Substitutions in a nanobody against a multiubiquitin domain-containing protein

The target is a multiubiquitin domain-containing protein from Prolixibacteraceae, possibly a single domain of it: MENLNKKDHENHGKDTKKILIEGTLYEWGEEKISFAQVITFRYGSYDPSKTYSVSYEDGPKDNREGILKAGQSVYIKNKMIFHATGGYKS

The starting nanobody, numbered sequentially and not by an antibody scheme, is: QVQLQESGGGLVQAGGSLRLSCAASGRTFGILAMGWFRQAPGKEREFVAAILLLDGTTKYVDSVKGRFTISRDNSKNTVYLEMNSLKPEDTAVYYCGASRVYSSRFYLEEYYDYWGQGTQVTVSS

Predicted structure:
């Protein structure tokens, strides 16, 4: 019972971060985001037979910008920006 | 500003079935999860079932697994709770909630900022 009341003390806005995926704002409650998740949020689905490109900027200190490759995840930071293109046949 | 409207509650005998609906309207862009919570008299509100609207992932409280099914319509603005094999202990006010948070812990009530007014479900023995 006391553990449930400890969650009432926490502000859920402090436990989440806002991220941008192609200019659309999402409130994210996980530490990381995967390549497949970025594509799914960008296009509504992820088709592994197609080629996509994902990059990010304004990330955490150890990973401020870069390319997110298929099968990878990155730690997020508040207001981190993701760019996603593709859906090309490989 | 999101409005949630529940429907489908009522009185039913034990073993019976009900289907609850929750329709979201207003600024629904960015709603990422919808779920059902219930509150029986003298108890705290508890999680029942929820769905991540983009990919259809669901979660259920253990006591309703195999009896209740949450689903969404194609617009992703309406969710349903099919309740089968109802028991007297399922009696409660059922509240629909909506969340703008993406999380694997979408069963946590604290992530839900929008709530309906509730619909009474009463299961007689």
């Amino acid at each position: 019972m006391e553990n449930l009341n400890k969650k009432d003390h926490e502000n859920h806005g402090k436990d989440t971060k806002k991220i941008l995926i192609e200019g659309t704002l999402y409130e994210w409650g996980e530490e990381k985001i995967s390549f497949a998740q970025v594509i799914t949020f960008r296009y509504g689905s992820y088709d592994p037979s197609k080629t996509y490109s994902v990059s990010y900027e304004d990330g955490p200190k150890d990973n401020r910008e870069g390319i997110l490759k298929a099968g990878q995840s990155v730690y997020i930071k508040n207001k981190m920006i993701f760019h996603a293109t593709g859906g090309y046949k490989s | 500003q999101v409005q949630l409207q529940e429907s489908g509650g009522g009185l039913v005998q034990a073993g019976g079935s009900l289907r609850l609906s929750c329709a979201a309207s207003g600024r629904t862009f960015g709603i990422l999860a919808m779920g059902w919570f219930r509150q029986a008299p003298g108890k705290e509100r508890e999680f029942v079932a929820a769905i991540l609207l983009l990919d259809g992932t669901t979660k259920y409280v253990d006591s309703v697994k195999g009896r209740f099914t949450i689903s969404r319509d194609n617009s992703k603005n309406t969710v349903y709770l099919e309740m089968n094999s109802l028991k007297p202990e399922d009696t409660a006010v059922y509240y629909c909630g909506a969340s703008r948070v993406y999380s694997s812990r979408f069963y946590l009530e604290e992530y839900y900022d929008y709530w309906g007014q509730g619909t009474q479900v009463t299961v007689s023995s």

Every structure here is computed, and every statement about binding is a prediction drawn from those structures, with nothing measured.

Round 1. What does F29S do to the starting design, where Phe29, in the binder's CDR1 loop, rests against the target's Thr24?

Result: The variant is expected to bind about as well as before, and the starting design remains the running best. Ser29 has no lasting contact with the target, and the binder's Tyr102 loses a hydrogen bond to the target's Gln37. The contact with Thr24 seems to contribute little.

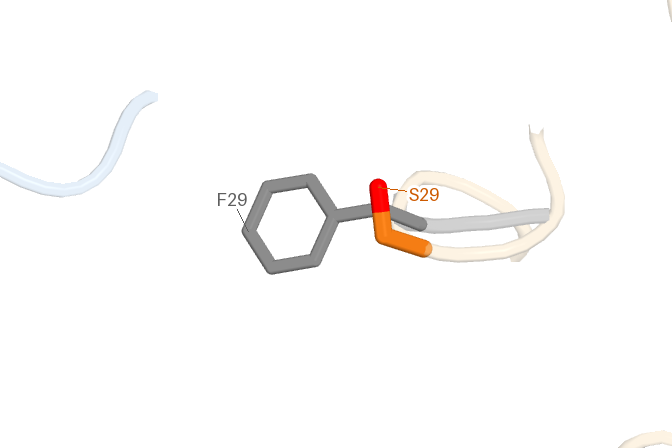
F29S, with the old binder laid onto the new pose and no target residue near enough to draw; close-ups show old side chains in gray, new ones in orange and target residues in blue. In every panel, a dashed line is a polar contact in that particular model; a bond that most other predictions lack is treated as absent in the text.

Round 2. Tyr102, in the binder's CDR3 loop, forms backbone-to-backbone hydrogen bonds with the target's Glu27 and Gly29, lies against Trp28 and Glu30, and hydrogen-bonds to Gln37. What follows from Y102P?

Result: This is expected to be a much weaker binder, and it cannot be placed reliably on the target. Proline lacks tyrosine's aromatic ring and hydroxyl, as well as the backbone NH used in strand-like pairing. Any of these losses could be responsible.

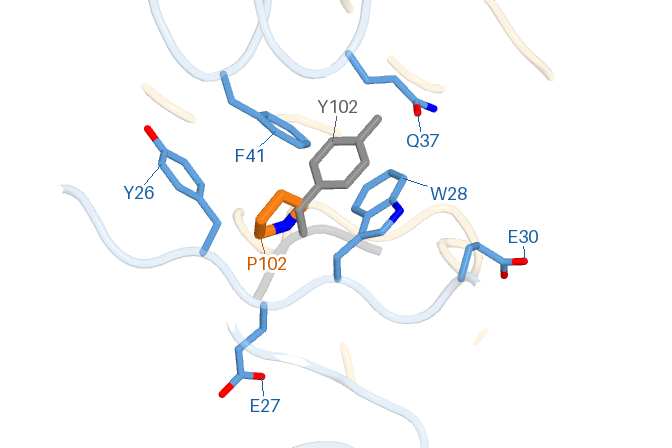
Y102P, with the target's Tyr26, Glu27, Trp28, Glu30, Gln37 and Phe41.

Round 3. How does the design fare with L54M in CDR2, where the binder's Leu54 sits against Thr40 and Phe41 on a target helix?

Result: A much stronger binder is expected, and L54M is carried forward in the new running best. Met54 touches the same target residues, so the contacts alone do not explain the gain. Methionine is longer and more flexible than leucine, and may settle more closely onto this surface.

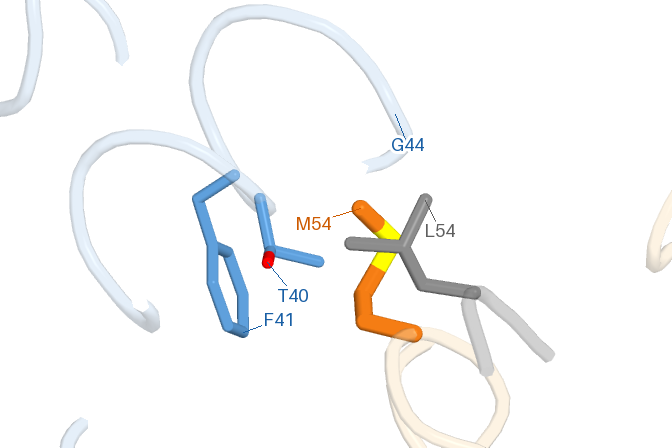
L54M, with the target's Thr40, Phe41 and Gly44.

Round 4. The binder's Asp113, in CDR3, hydrogen-bonds to His12 in a target loop. What is the effect of D113S?

Result: The variant is expected to be a weaker binder than the running best, so Asp113 stays. Ser113 makes no consistent contact with the target. Serine can form hydrogen bonds, but it may lack the reach or the negative charge to hold this histidine.

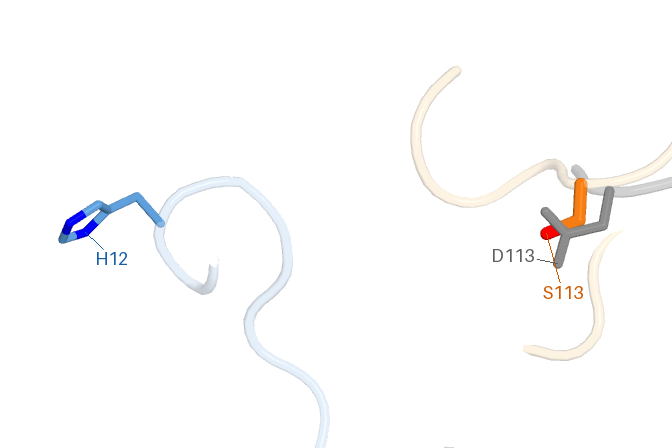
D113S, with the target's His12.

Round 5. What happens when M54I puts isoleucine in place of the binder's Met54, which touches the target's Thr40 and Phe41?

Result: Isoleucine is expected to make a weaker binder, and methionine is kept. Ile54 still meets Phe41 but no longer Thr40. Both side chains are hydrophobic, so shape probably matters: isoleucine branches next to the backbone and does not extend as far.

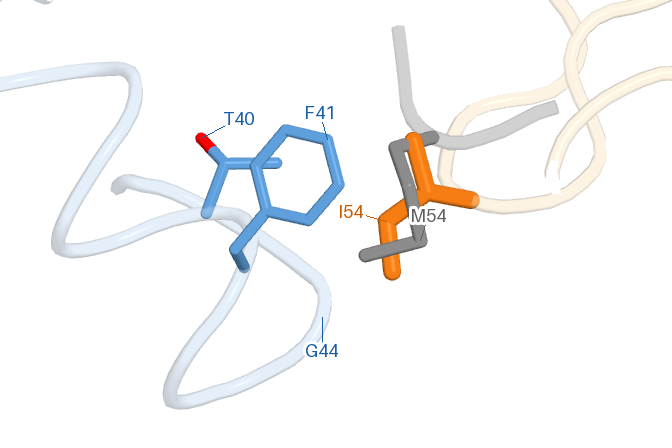
M54I, with the target's Thr40, Phe41 and Gly44.

Round 6. In the running best, Val101 of CDR3 nestles against the target's His12 and Glu27. How does V101Y compare?

Result: The design is expected to be a far weaker binder, and Val101 is retained. No dependable arrangement of the complex emerges. A plausible reading is that tyrosine is too bulky here and disturbs the backbone pairing of its binder neighbor, Tyr102.

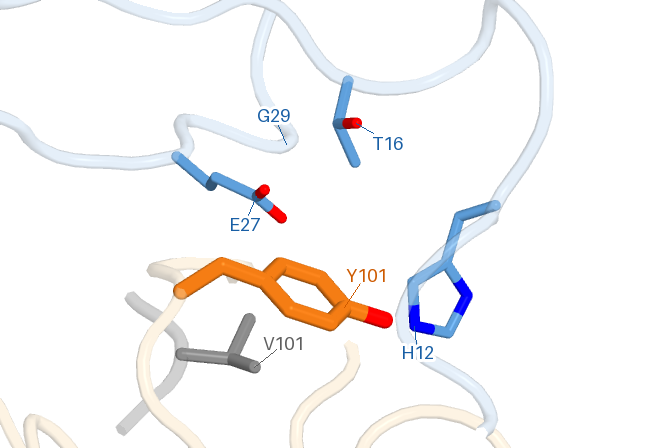
V101Y, with the target's His12, Thr16, Glu27 and Gly29.

Round 7. The binder's Leu32, in CDR1, leans on the target's Phe41. What comes of moving its side-chain branch with L32I?

Result: The expectation is a weaker binder, so the substitution is dropped. Ile32 keeps Phe41 and also touches the target's Tyr26, so lost contact is not the explanation. Branching closer to the backbone may fit the loop less comfortably.

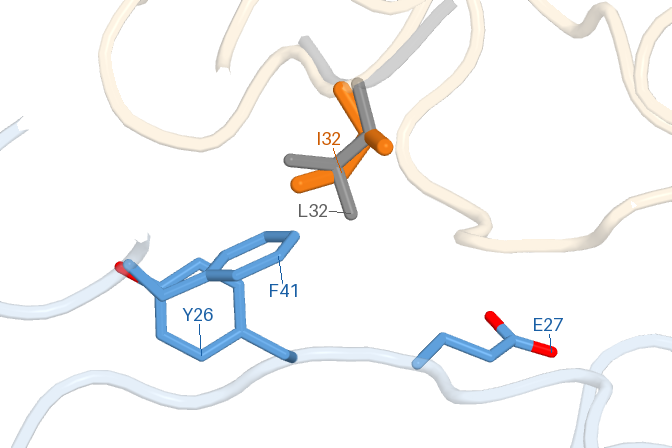
L32I, with the target's Tyr26, Glu27 and Phe41.

Round 8. The binder's Tyr102 still pairs with the backbone of the target's Glu27 and Gly29 and hydrogen-bonds to Gln37, and it now touches Phe41 as well as Trp28 and Glu30. What does Y102N do?

Result: Asparagine is expected to give a much weaker binder, and it is not adopted. The variant's position on the target is uncertain. Asparagine has a backbone NH and a polar side chain, which suggests that the ability to hydrogen-bond is not enough without the ring.

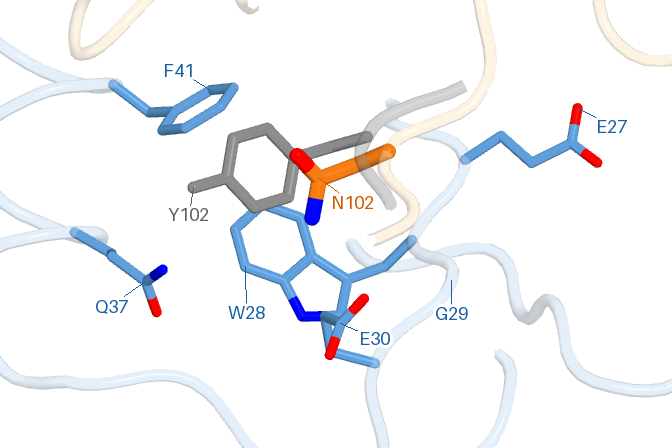
Y102N laid onto the earlier design's pose, with the target's Glu27 to Glu30, Gln37 and Phe41.

Round 9. What about Y102L, which puts a hydrophobic side chain where the binder's Tyr102 meets the target's Trp28, Glu30, Gln37 and Phe41?

Result: This too is expected to be a far weaker binder than the running best, and no trustworthy placement is found. Leucine has neither a flat aromatic face nor a hydroxyl, so hydrophobicity alone apparently cannot replace tyrosine.

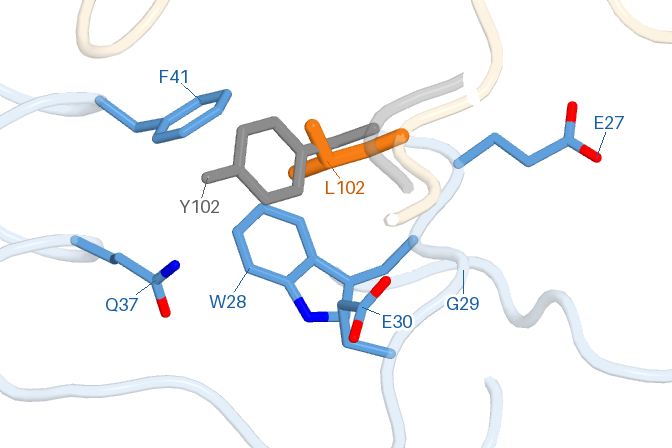
Y102L laid onto the earlier design's pose, with the target's Glu27 to Glu30, Gln37 and Phe41.

Round 10. The binder's Tyr102 counts the target's acidic Glu27 and Glu30 among its partners. How does a positive charge fare there, with Y102K?

Result: A much weaker binder is expected, and Tyr102 stays. The complex is too uncertain for new contacts to be read. Any attraction to the glutamates seems unable to make up for the ring's fit against the target's Trp28 and Phe41.

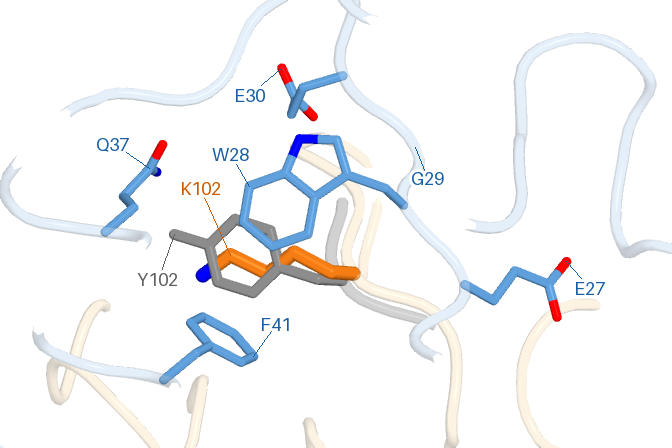
Y102K laid onto the earlier design's pose, with the target's Glu27 to Glu30, Gln37 and Phe41.

Round 11. What follows from D113N, which keeps the size but removes the charge of the binder's Asp113, the hydrogen-bond partner of the target's His12?

Result: The variant is expected to be a weaker binder and is set aside. Asn113 holds no steady contact with the target. Since serine and asparagine both lose the bond, the charged carboxylate probably matters more than length.

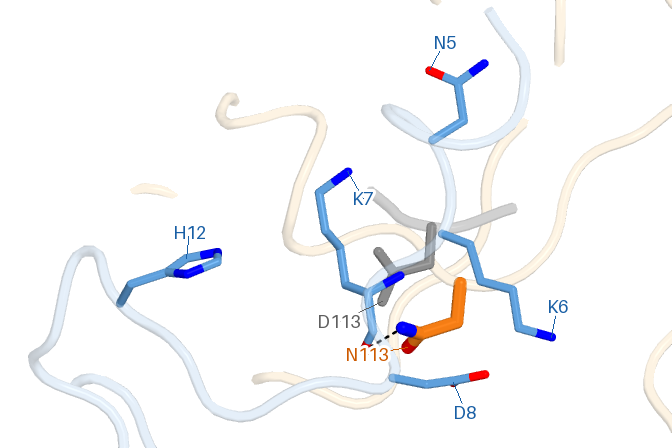
D113N, with the target's Asn5, Lys6, Lys7, Asp8 and His12.

Round 12. Gly30, in the binder's CDR1, has no persistent contact with the target. What does G30N change?

Result: This design is expected to be a stronger binder and becomes the running best, carrying G30N along with L54M. Asn30 has no persistent target contact either, so the contacts leave the gain unexplained. Replacing a flexible glycine might influence the shape of the loop.

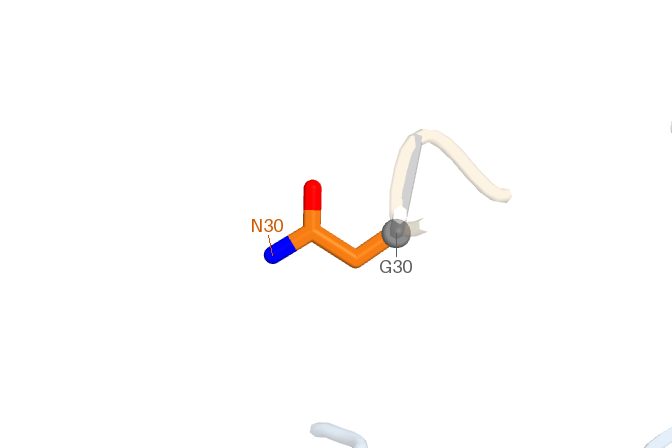
G30N, with no target residue near enough to draw.

Round 13. The binder's Ser104, in CDR3, hydrogen-bonds to the target's Glu30 through both backbone and side chain. What is the effect of S104Y?

Result: Tyrosine is expected to make a stronger binder, and S104Y joins the running best. Tyr104 keeps the backbone bond to Glu30, lies against that residue in place of the side-chain bond, and hydrogen-bonds to the target's Gln37. Its longer reach appears to outweigh a contact lost between the binder's Tyr111 and the target's Thr16.

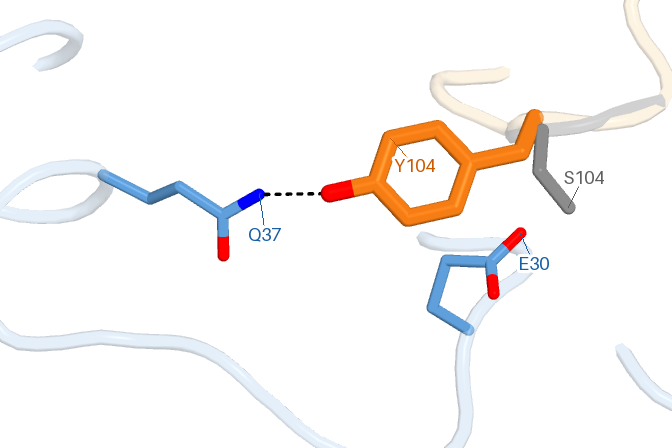
S104Y, with the target's Glu30 and Gln37.

Round 14. The binder's Tyr102 now lies against the target's Trp28 and Phe41, with its hydrogen bonds to Glu27, Gly29 and Gln37 intact. How does Y102R compare?

Result: It is expected to be a much weaker binder, with no reliable position on the target, and the running best stands. Arginine has a flat tip that donates hydrogen bonds, but its charge and flexibility probably suit these aromatic neighbors poorly.

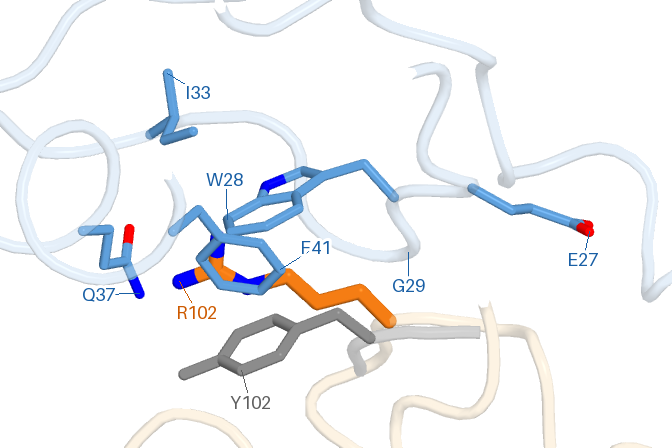
Y102R laid onto the earlier design's pose, with the target's Glu27 to Gly29, Ile33, Gln37 and Phe41.

Round 15. What happens with R100S, at a CDR3 position where the binder's Arg100 only grazes the target's Glu27?

Result: The expectation is a far weaker binder, so Arg100 is kept. The variant cannot be placed with confidence, and so light a contact does not account for so large a loss. Arginine may support the loop's shape or offer longer-range attraction to the target's glutamates.

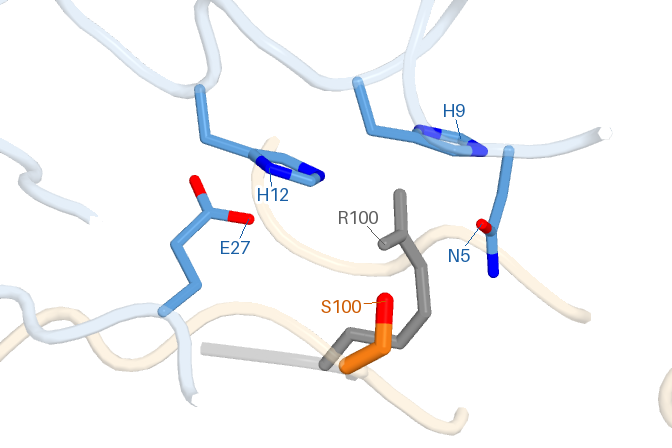
R100S laid onto the earlier design's pose, with the target's Asn5, His9, His12 and Glu27.

Round 16. The binder's Asn30, in CDR1, has no regular partner on the target. What does N30S do?

Result: Serine is expected to give a much weaker binder, and Asn30 remains. No well-defined complex is predicted, and the contacts offer no explanation. One possibility is that the loop needs a backbone turn that glycine and asparagine adopt more readily than serine.

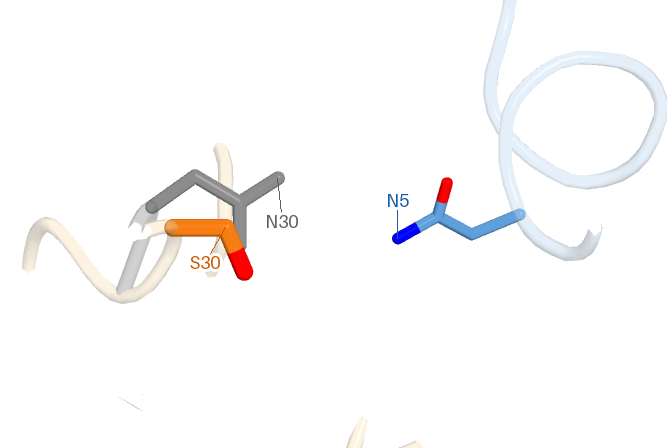
N30S laid onto the earlier design's pose, with the target's Asn5.

Round 17. Met54 of the binder still covers the target's Thr40 and Phe41. How does M54L, a return to the starting residue, fare in the running best?

Result: The reverted design is expected to be a much weaker binder, so methionine stays. Here Leu54 touches only Phe41. Leucine does reach Thr40 in the starting design, so the advantage of methionine over both branched residues probably lies in closeness of fit as well as reach.

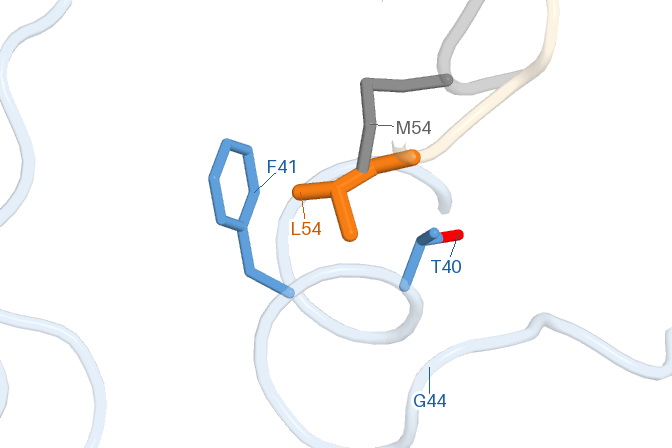
M54L, with the target's Thr40, Phe41 and Gly44.

Round 18. Ser103, in the binder's CDR3, sits against the target's Gly29 and hydrogen-bonds to Glu30. What comes of S103Y?

Result: A far weaker binder is expected, and Ser103 is retained. Tyr103 still touches Gly29 but loses the bond to Glu30. The binder's Tyr102 gains contact with Glu30, while its Tyr104 loses the bond to the target's Gln37, which suggests that the bulky ring shifts this stretch of the loop.

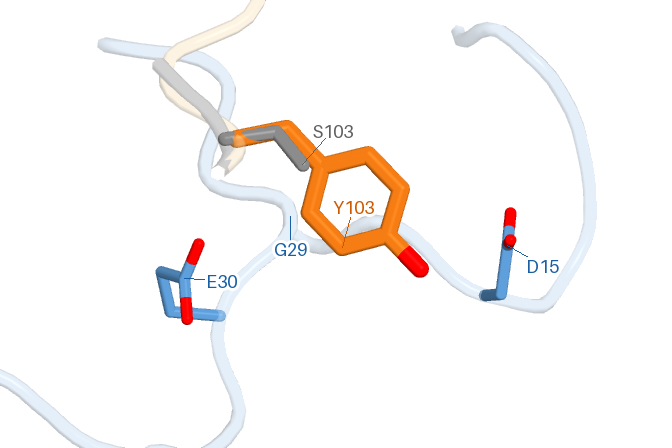
S103Y, with the target's Asp15, Gly29 and Glu30.

The best design overall combines G30N, L54M and S104Y, and is expected to be a much stronger binder than the starting nanobody. Its sequence is: QVQLQESGGGLVQAGGSLRLSCAASGRTFNILAMGWFRQAPGKEREFVAAILLMDGTTKYVDSVKGRFTISRDNSKNTVYLEMNSLKPEDTAVYYCGASRVYSYRFYLEEYYDYWGQGTQVTVSS

Its interface is predicted with confidence. CDR3 runs along the target from Glu27 to Glu30, all three CDRs meet at the target's Phe41, and the binder's framework residue Lys76 hydrogen-bonds to the backbone of the target's Gly44.

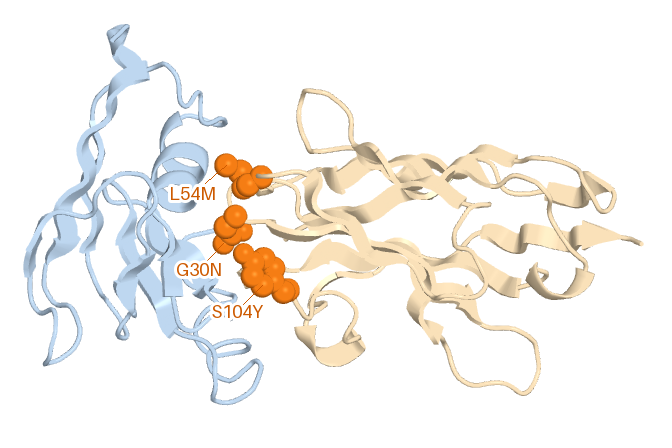
The whole final complex, with the target in pale blue, the binder in pale orange and the side chains that differ from the start as orange spheres.

What does this target want from a binder?

The predictions favor a CDR3 that pairs with the target's backbone at Glu27 and Gly29 through a tyrosine at binder position 102, which also meets the target's Trp28, Phe41 and Gln37. Beside it in the binder, they favor a compact valine at 101, a small hydrogen-bonding serine at 103, and a tyrosine at 104 that spans the target's Glu30 and Gln37. Against the target's Phe41, they prefer leucine at binder position 32 and unbranched methionine at 54.

They also favor the binder's Asn30, Arg100 and Asp113, although none is among the steady contacts of the final complex. They disfavor proline, asparagine, leucine, lysine or arginine at binder position 102, a bulky tyrosine at 101 or 103, leucine or isoleucine at 54, isoleucine at 32, serine at 30 or 100, and loss of the negative charge at 113.